# Substitutions in a minibinder against a Pseudovibrio DUF4174 protein

The target was a DUF4174 domain-containing protein from Pseudovibrio, possibly a single domain of it.

Target sequence: MPSKRTASWMIGLSALAVFATSSAVYADLSEFQWKNRLLLVFDDSKDAALLRTQRKIYDENQAEMKERNLLFFEVAKDRARVIGKPAPEMDAAKLRSLVSVESQEKQVVLIGKDGGVKHRREGVIEAPDLFAIIDAMPMRQIEMRSNDEIK

Starting binder sequence: QFFEQLKKMSKSQKEEILKELMEMYEMMKEVAKKNNNEAVKENLKEAKKLLEELQKMLKNGKVDPEKFAELIRKLFNIMF

Predicted complex (target, then binder):
């Protein structure tokens, strides 16, 4: 059973999530809000070098990615999909608009559990740097303590 | 979206949200002491400033809906 404080905050987050699902754009991402962090990778190039390189980093560090609830989103041209989950087809143009990424622009965008953009860059984010960004979030520290209490 | 809905909330609803965020802040502060993470401690210092600003805003009785939502967005960006 979660602690009283954890249960109270989860109740408050549930109320916030109800308000968040009223928007059609946020409905596509709202199912992940307060559950997952998202790594969106935009690469329209034919060789897809940014997508392939960032995907390799994600796959090689799956335990650490899963521990941080991080999902990988591939966005190329008119296609968007989340890796490892059967998900509804997602609108790449809407995702680009949501995080202000132009067509042909290469970017890696980190979305926090609140749905906000936490970090972006035009190249690969190496695993240690990505983890350092996430682990600096106070919410991440709460998650780590909760896992220790369960053990 | 949630932040647009925040602008429409009553003063009492805004006070309740702030109370919940203050409770989460206190929990995060206690965990940060145990983990001794400098980046987290720095973020929590900024979160405290925003929480105090929000408290003053609600106490003064003149709440700008746009500013309230802006401060909550900044606070979420730091805490989560």
């Amino acid at each position: 059973m979660p602690s009283k404080r954890t249960a109270s905050w989860m109740i408050g987050l549930s109320a916030l999530a109800v308000f968040a699902t009223s928007s059609a754009v946020y409905a596509d991402l709202s199912e992940f809000q307060w559950k997952n962090r998202l790594l969106l990778v935009f690469d329209d190039s034919k060789d897809a070098a940014l997508l392939r390189t960032q995907r390799k980093i994600y796959d090689e560090n799956q335990a650490e990615m899963k521990e941080r609830n991080l999902l990988f989103f591939e966005v190329a041209k008119d296609r968007a999909r989340v890796i490892g989950k059967p998900a509804p087809e997602m609108d790449a143009a809407k995702l680009r608009s949501l995080v202000s990424v132009e067509s042909q622009e290469k970017q890696v965008v980190l979305i926090g559990k609140d749905g906000g953009v936490k970090h972006r860059r035009e190249g690969v984010i190496e695993a240690p740097d990505l983890f350092a960004i996430i682990d600096a979030m106070p919410m991440r520290q709460i998650e780590m303590r909760s896992n220790d209490e369960i053990k | 979206q949630f932040f647009e809905q925040l602008k429409k909330m009553s003063k009492s609803q805004k006070e309740e949200i702030l109370k919940e965020l203050m409770e989460m802040y206190e929990m995060m502060k206690e965990v940060a002491k145990k983990n001794n993470n400098e980046a987290v401690k720095e973020n929590l210092k900024e979160a405290k400033k925003l929480l105090e600003e929000l408290q003053k805003m609600l106490k003064n009785g003149k709440v700008d809906p746009e500013k309230f939502a802006e401060l909550i967005r900044k606070l979420f960006n730091i805490m989560f």

Nothing was tested in the laboratory, and all structures and effects on binding described here are computed predictions.

Trial 1. Changing glutamate 23 to aspartate left predicted affinity about level with that of the parent sequence, meaning the best design so far. Neither side chain made steady contact with the target from this position in the binder's second helix, although binder Lys34 now packed against target Arg145. Shortening a side chain with no partner while keeping its charge probably altered little, and the substitution was not kept.

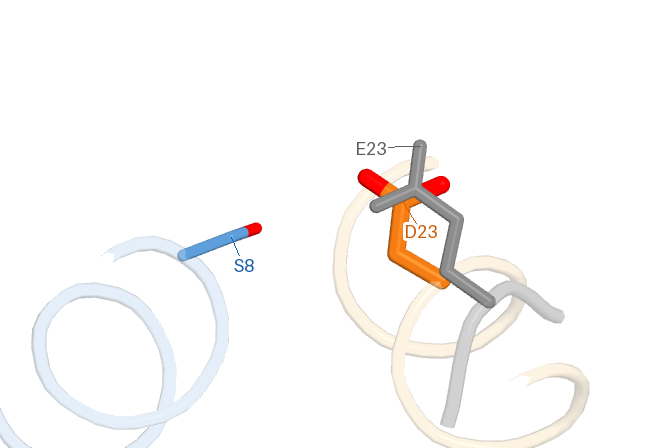
Glutamate 23 to aspartate near target Ser8, with the old side chain in gray, the new one in orange and target residues in blue. Only one of the repeated predictions is pictured each time, with dashes for its possible hydrogen bonds; the text counts only contacts that most of the models share.

Trial 2. Phenylalanine 2 to methionine made no clear difference in the prediction. In the binder's N-terminal loop, Phe2 had rested on target Leu16 and Phe19, whereas methionine lay against target Ala20 and formed backbone hydrogen bonds with Ser22. Binder Ile17 and Phe76 picked up target Leu16, and binder Gln13 reached target Phe19, which may have made up for the missing ring. The parent sequence stayed as it was.

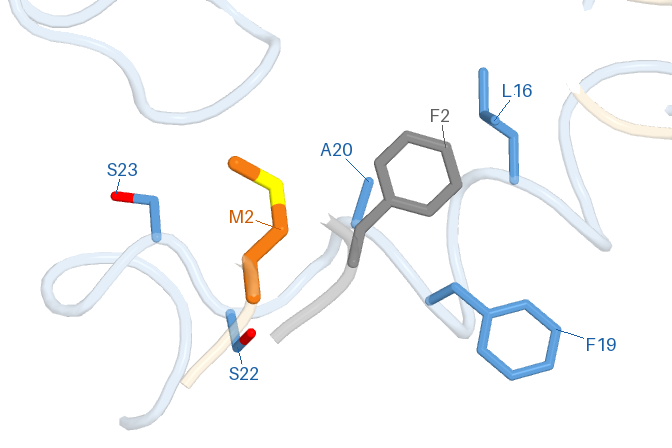
Phenylalanine 2 to methionine, with target Leu16, Phe19, Ala20 and Ser22.

Trial 3. With methionine 28 changed to arginine, predicted affinity decreased sharply. Met28, in the second helix, had packed against a nonpolar patch formed by target Pro138, Met139 and Ile142. The variant could not be placed reliably on the target, so its contacts were unknown. A long, charged side chain was probably hard to accommodate on a surface offering it no acidic partner. Met28 was retained.

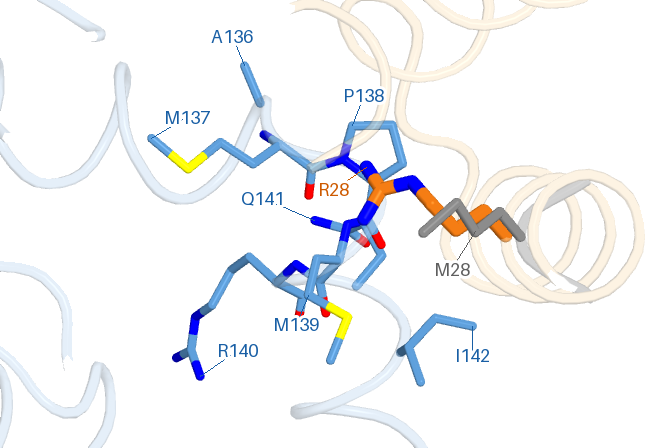
Methionine 28 to arginine, laid onto the parent's pose beside target Pro138, Met139 and Ile142.

Trial 4. Asparagine 43 to aspartate came out far behind in the prediction and was discarded. From the third helix, Asn43 had hydrogen-bonded to the backbone of target Ala136 and leaned on Pro138, while the variant had no dependable binding geometry. Aspartate is nearly the same shape, but it is charged and cannot donate a hydrogen bond to a backbone carbonyl. Either difference could have accounted for the loss.

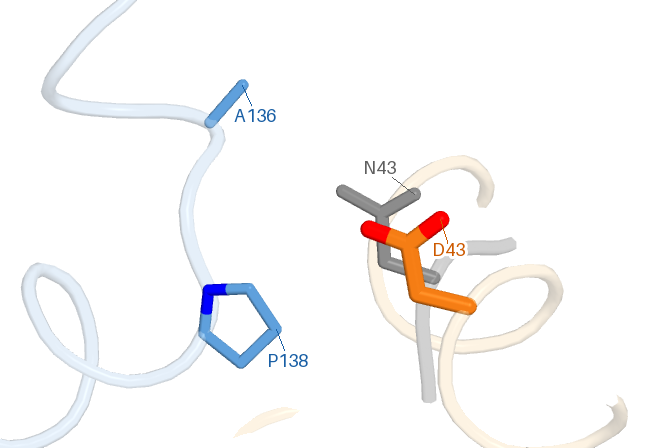
Asparagine 43 to aspartate, with target Ala136 and Pro138.

Trial 5. Substituting methionine 27 to valine brought a large decrease in predicted affinity. Met27 had extended from the second helix to target Arg5 and Ile142, and with valine the position of the binder became uncertain. Valine is also nonpolar, but it is shorter and branches next to the backbone, so it may have lacked the reach or suited the helix less well. The methionine stayed.

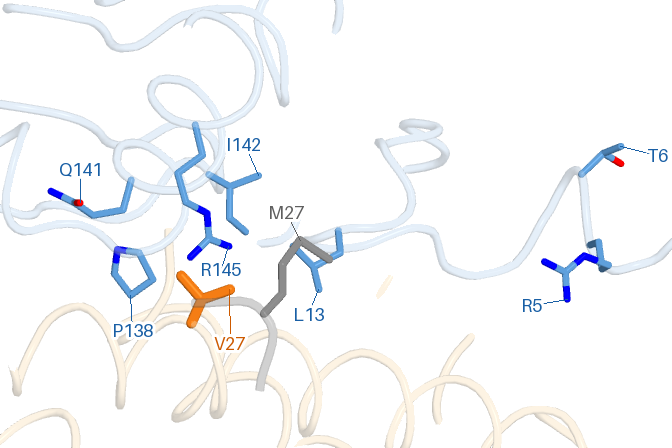
Methionine 27 to valine, with target Arg5, Ile142 and Arg145.

Trial 6. Predicted affinity held roughly steady when valine 31 was changed to glutamine. In the second helix, Val31 had touched target Gln141, Ile142 and Arg145. Glutamine kept Gln141 and Arg145 but gave up Ile142, while binder Asn37 came to rest on target Gln141. The long, polar target side chains here probably made an amide acceptable, but with no advantage the substitution was not adopted.

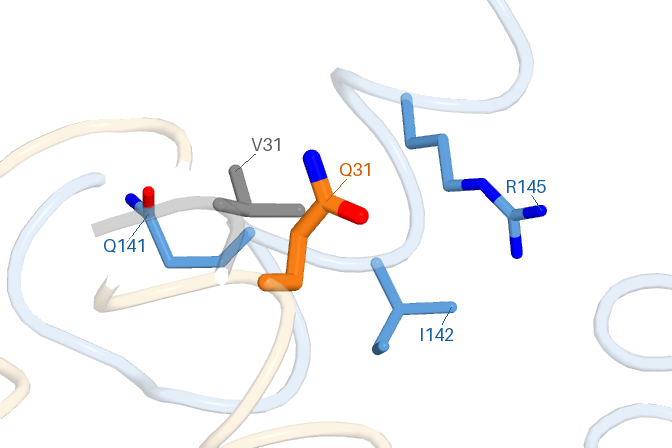
Valine 31 to glutamine, with target Gln141, Ile142 and Arg145.

Trial 7. The substitution of leucine 21 to phenylalanine fell well behind the parent sequence in the prediction. Leu21, in the second helix, had no lasting contact with the target, yet the variant yielded no trustworthy complex. The interface contacts did not explain this. One possibility was that the larger ring disturbed the packing of the binder's own helices. Leucine was kept.

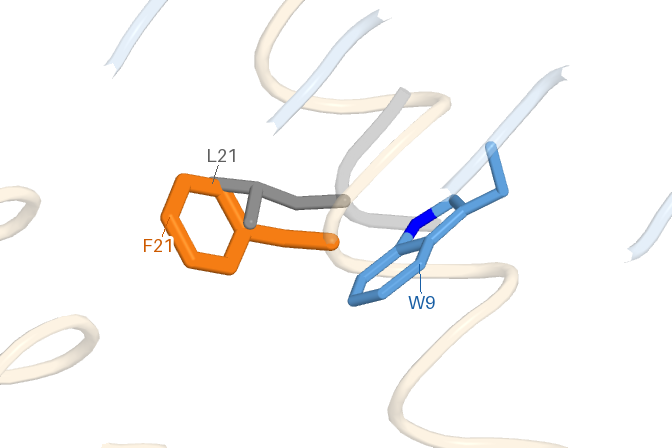
Leucine 21 to phenylalanine, with target Trp9.

Trial 8. Changing phenylalanine 2 to serine increased predicted affinity. This loop position gave up its packing on target Leu16 and Phe19, and the small, polar serine sat against target Thr21 instead. That exchange did not obviously explain a gain, especially as methionine had left the same target residues without benefit. The end of the chain may simply have settled more easily without a bulky nonpolar group. The Ser2 variant became the parent sequence.

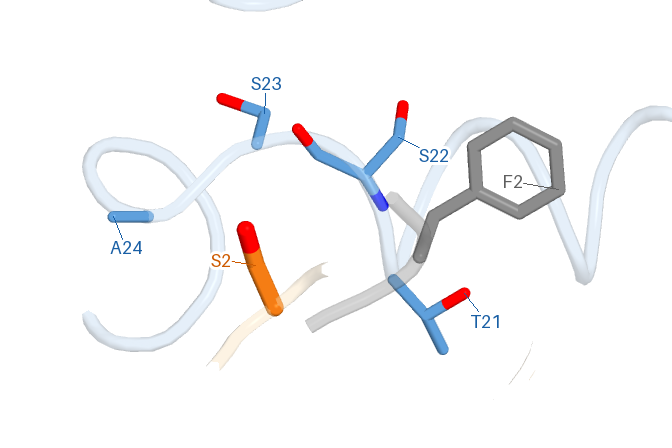
Phenylalanine 2 to serine, with the old binder laid onto the new pose near target Thr21, Ser22 and Ser23.

Trial 9. Phenylalanine 76 to leucine came out ahead in the prediction. In the fourth helix, Phe76 had packed on target Trp34 and Asp114, with a hydrogen bond from its backbone to target Lys118. Leucine kept only the Asp114 contact and added target Leu16, and elsewhere binder Asn37 settled against target Gln141. A smaller side chain that was still hydrophobic may have fitted this space more comfortably than a rigid ring. Leu76 was carried forward with Ser2.

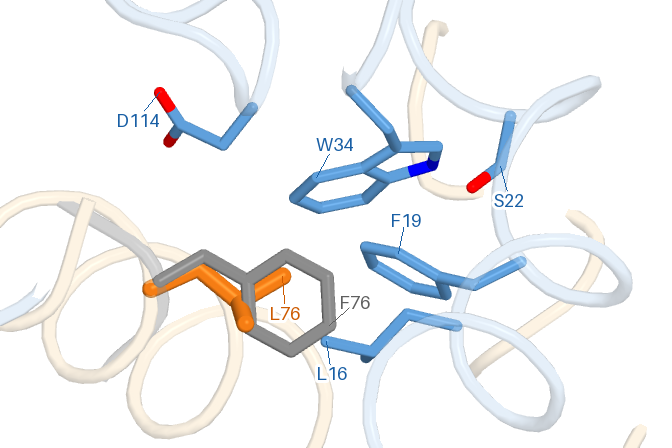
Phenylalanine 76 to leucine, with target Leu16, Trp34 and Asp114.

Trial 10. For phenylalanine 3 to serine, predicted affinity was essentially unchanged. Phe3, in the N-terminal loop, had only grazed target Ser22, and serine found no steady partner. The ring appeared to contribute little, and the benefit of serine at the neighboring position did not extend to this one. The parent sequence kept Phe3.

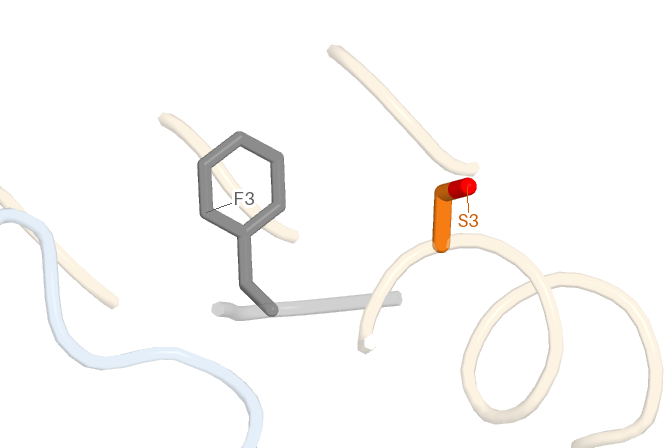
Asn-terminal close-up of phenylalanine 3 to serine, with the old binder laid onto the new pose and no target residue near enough to be drawn.

Trial 11. Asparagine 37 to glutamine finished about even with the parent sequence in the prediction. Asn37, in the loop between the second and third helices, had packed on target Gln141, while the longer amide only brushed Asp135 and Gln141. Contact with target Pro138 passed from binder Val40 to binder Asn43. Close packing from position 37 therefore seemed dispensable, at least with a neutral amide there. The substitution was not taken up.

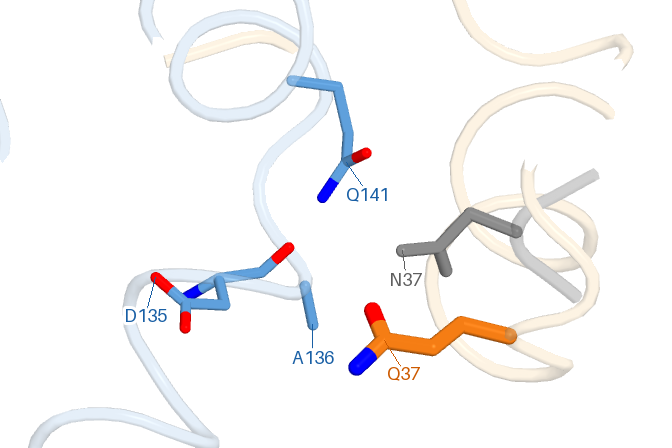
Asparagine 37 to glutamine, with target Asp135, Ala136 and Gln141.

Trial 12. Predicted affinity decreased steeply with asparagine 37 changed to glycine. The side chain that had rested on target Gln141 was gone, and no convincing bound arrangement emerged. Because glutamine had been tolerated with only faint contact, lost packing was unlikely to be the whole cause. Glycine may have loosened the loop that positioned the neighboring helices. Asn37 remained.

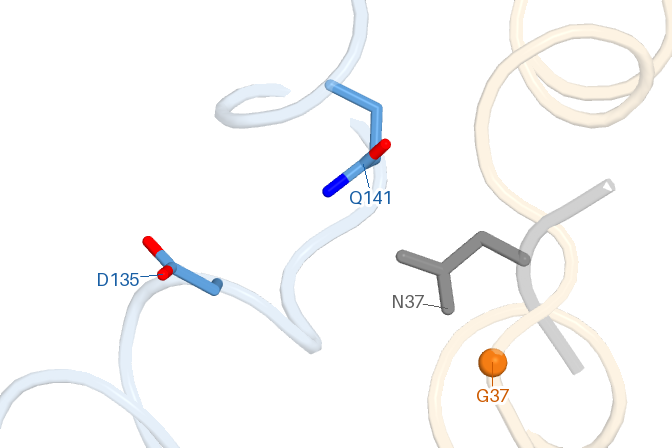
Asparagine 37 to glycine, laid onto the parent's pose near target Asp135 and Gln141.

Trial 13. Changing leucine 76 to lysine put the design far behind in the prediction. Where leucine had packed on target Leu16 and Asp114, lysine formed a salt bridge with Asp114 and a hydrogen bond to Thr21, but it also brought its positive charge close to target Lys118. The binder shifted, so that its Met24 and Met27 met target Pro138 and its Val31 met target Ala136. Binder Met28 lost target Met139 and Ile142, and Val31 also lost Ile142. The new polar bonds apparently could not offset the repulsion and the disturbed packing, and Leu76 was retained.

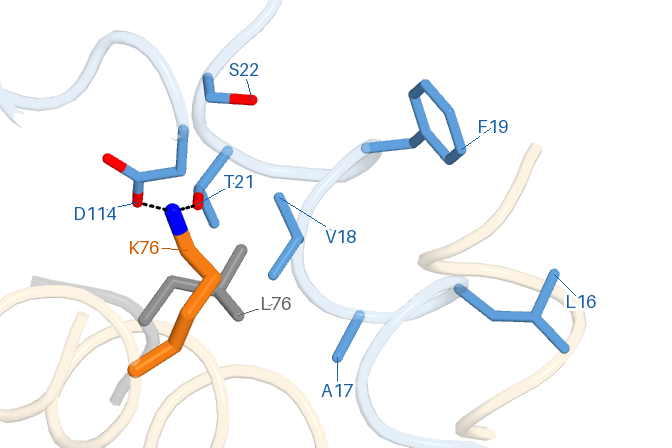
Leucine 76 to lysine, with target Leu16, Thr21 and Asp114.

Trial 14. Valine 40 to phenylalanine gave an increase in predicted affinity. From the third helix, both side chains packed on target Ala136, Pro138 and Gln141, but the ring probably covered them more fully, as aromatic faces pair well with proline. Binder Asn37 traded its packing on target Gln141 for a hydrogen bond to the backbone of Asp135, and binder Asn43 packed on target Pro138. Binder Val31 lost target Ile142, while binder Lys34 no longer sat near the like charge of target Arg145. Phe40 joined Ser2 and Leu76 in the parent sequence.

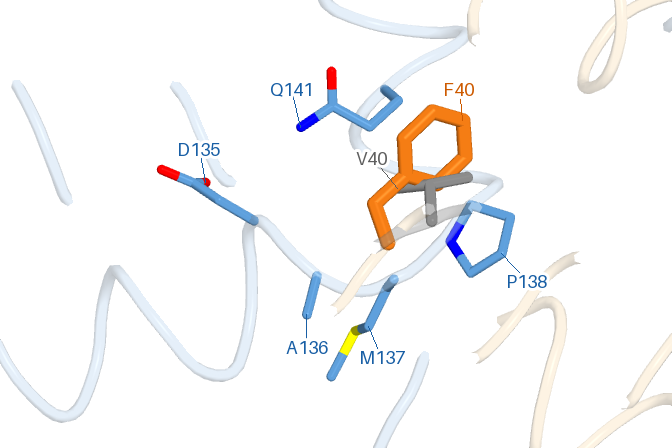
Valine 40 to phenylalanine, with target Ala136, Pro138 and Gln141.

Trial 15. When asparagine 37 was changed to aspartate, predicted affinity decreased by a wide margin. The loop's hydrogen bond to the backbone of target Asp135 disappeared, and aspartate made only glancing contact with target Gln141. Binder Phe40 lost target Ala136, and binder Met28 lost target Met139 and Ile142. In exchange, binder Met24 and Val31 reached Ile142, and binder Gln5 hydrogen-bonded to target Thr21. Replacing a hydrogen bond donor with a negative charge near target Asp135 was the likely problem, consistent with the earlier tolerance of glutamine. The substitution was dropped.

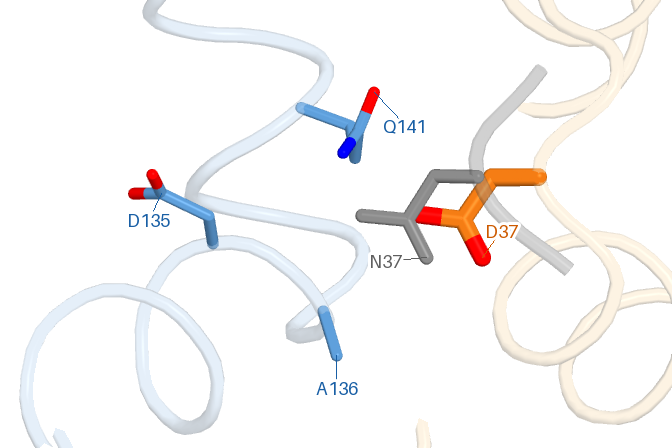
Asparagine 37 to aspartate, with target Asp135, Ala136 and Gln141.

Trial 16. Methionine 24 to phenylalanine trailed far behind the parent sequence in the prediction. Met24, in the second helix, had only skimmed target Trp9, Met139 and Ile142, whereas the ring packed on all of them and on Pro138. Binder Asn77 also gained a hydrogen bond to target Lys118. However, binder Met28 lost target Met139, binder Val31 lost target Gln141, and binder Leu76 lost its contact in this parent with target Trp34. The ring may have acted as a wedge, improving its own packing at the expense of the surrounding fit. Met24 was kept.

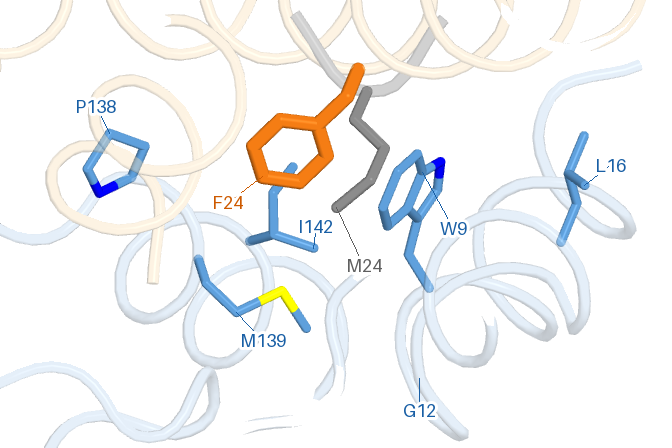
Methionine 24 to phenylalanine, with target Trp9, Pro138, Met139 and Ile142.

Trial 17. A large decrease in predicted affinity followed the substitution of phenylalanine 80 to glutamate. Phe80, the binder's C-terminal residue, had nestled among target Leu13, Trp34, Asp114 and Met139, and the variant found no well-defined place on the target. Glutamate presumably removed a hydrophobic anchor and put a negative charge beside target Asp114. The phenylalanine stayed.

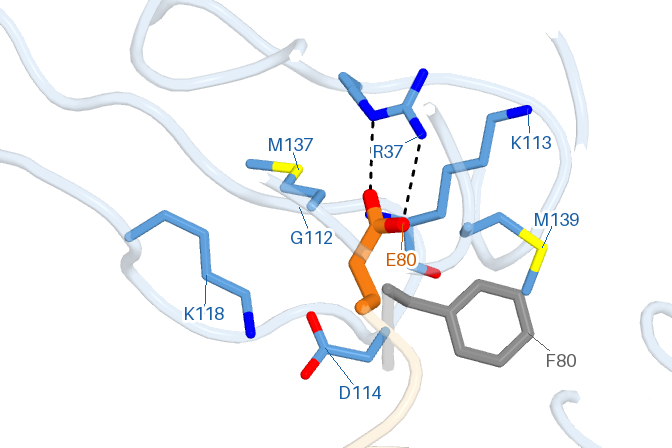
Phenylalanine 80 to glutamate, with target Asp114, Lys118 and Met139.

Trial 18. Changing phenylalanine 40 to glycine decreased predicted affinity. Without a side chain, this third-helix position left target Pro138 and scarcely reached Ala136 and Gln141, and binder Asn37 lost its hydrogen bond to the backbone of target Asp135. Binder Met24 gained target Trp9 and binder Val31 regained target Ile142, but binder Lys34 again approached the like charge of target Arg145. Together with the valine comparison, this suggested that the site rewarded nonpolar bulk, though glycine may also have weakened the helix. Phe40 was retained.

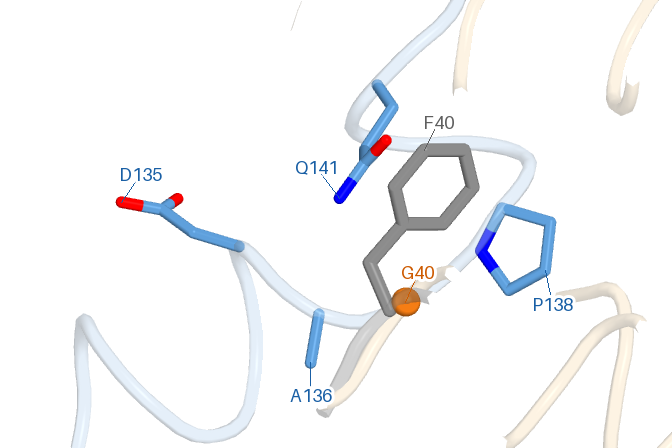
Phenylalanine 40 to glycine, with target Ala136, Pro138 and Gln141.

Trial 19. Methionine 28 to alanine came out neither clearly ahead nor behind in the prediction. Alanine kept the second helix's contact with target Ile142 at this position but no longer reached Pro138 or Met139. Binder Met79 packed on target Pro138, perhaps compensating, and binder Asn77 gained a hydrogen bond to target Lys118. The earlier loss with arginine thus probably reflected its charge or size more than the absence of methionine. The parent sequence was unchanged.

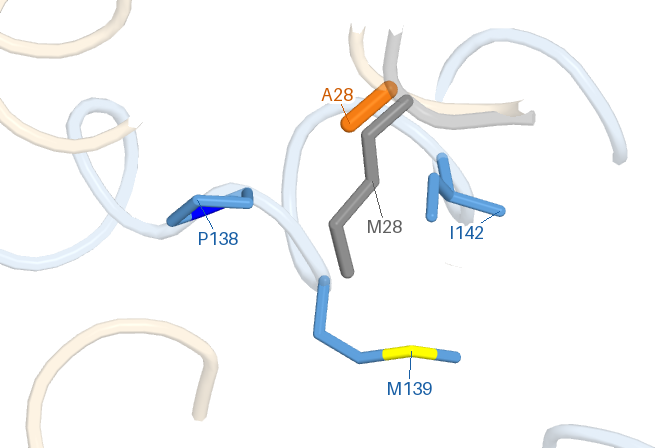
Methionine 28 to alanine, with target Pro138, Met139 and Ile142.

The best design overall was that of trial 14, which combined phenylalanine 2 to serine, phenylalanine 76 to leucine and valine 40 to phenylalanine. It came out far ahead of the starting design in the prediction, and its interface was modelled with confidence.

Final binder sequence: QSFEQLKKMSKSQKEEILKELMEMYEMMKEVAKKNNNEAFKENLKEAKKLLEELQKMLKNGKVDPEKFAELIRKLLNIMF

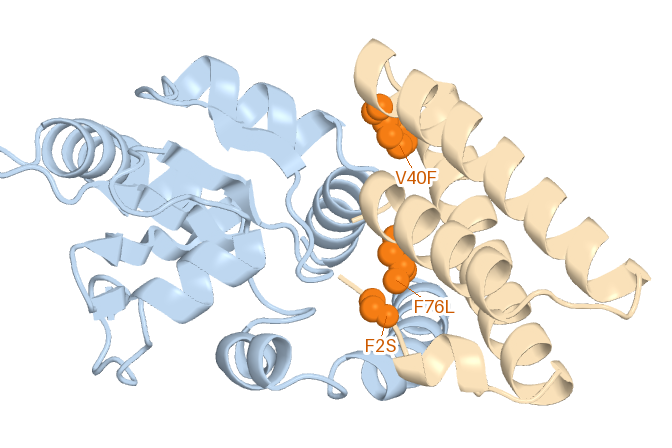
The whole final complex, with the target in pale blue, the binder in pale orange and the side chains that differ from the start as orange spheres.

The predictions favored a binder that covered the target's Ala136 to Ile142 stretch with nonpolar side chains. That meant an aromatic ring at binder position 40 over target Pro138, and methionine rather than valine at position 27 against target Ile142. Binder position 28 accepted methionine or alanine, and position 31 accepted valine or glutamine. Alongside this patch, the predictions favored neutral amides, with binder Asn37 and Asn43 hydrogen-bonding to the backbone of target Asp135 and Ala136.

They also favored a hydrophobic C-terminal region, with binder Leu76 near target Trp34 and binder Phe80 among target Leu13, Trp34, Asp114 and Met139. At the other end of the binder, serine was preferred at position 2. Binder Gln5 and Met9 on target Phe19, Ile17 on target Leu16, and hydrogen bonds from binder Asn35, Asn77 and Met79 completed the modelled interface, but these positions were never varied.

The predictions disfavored the charges tried at binder positions 28, 37, 43, 76 and 80, even where a salt bridge formed, as well as glycine at 37 or 40 and phenylalanine at 21 or 24. Added contacts at a single position were a poor guide to predicted affinity when they came at the cost of packing elsewhere.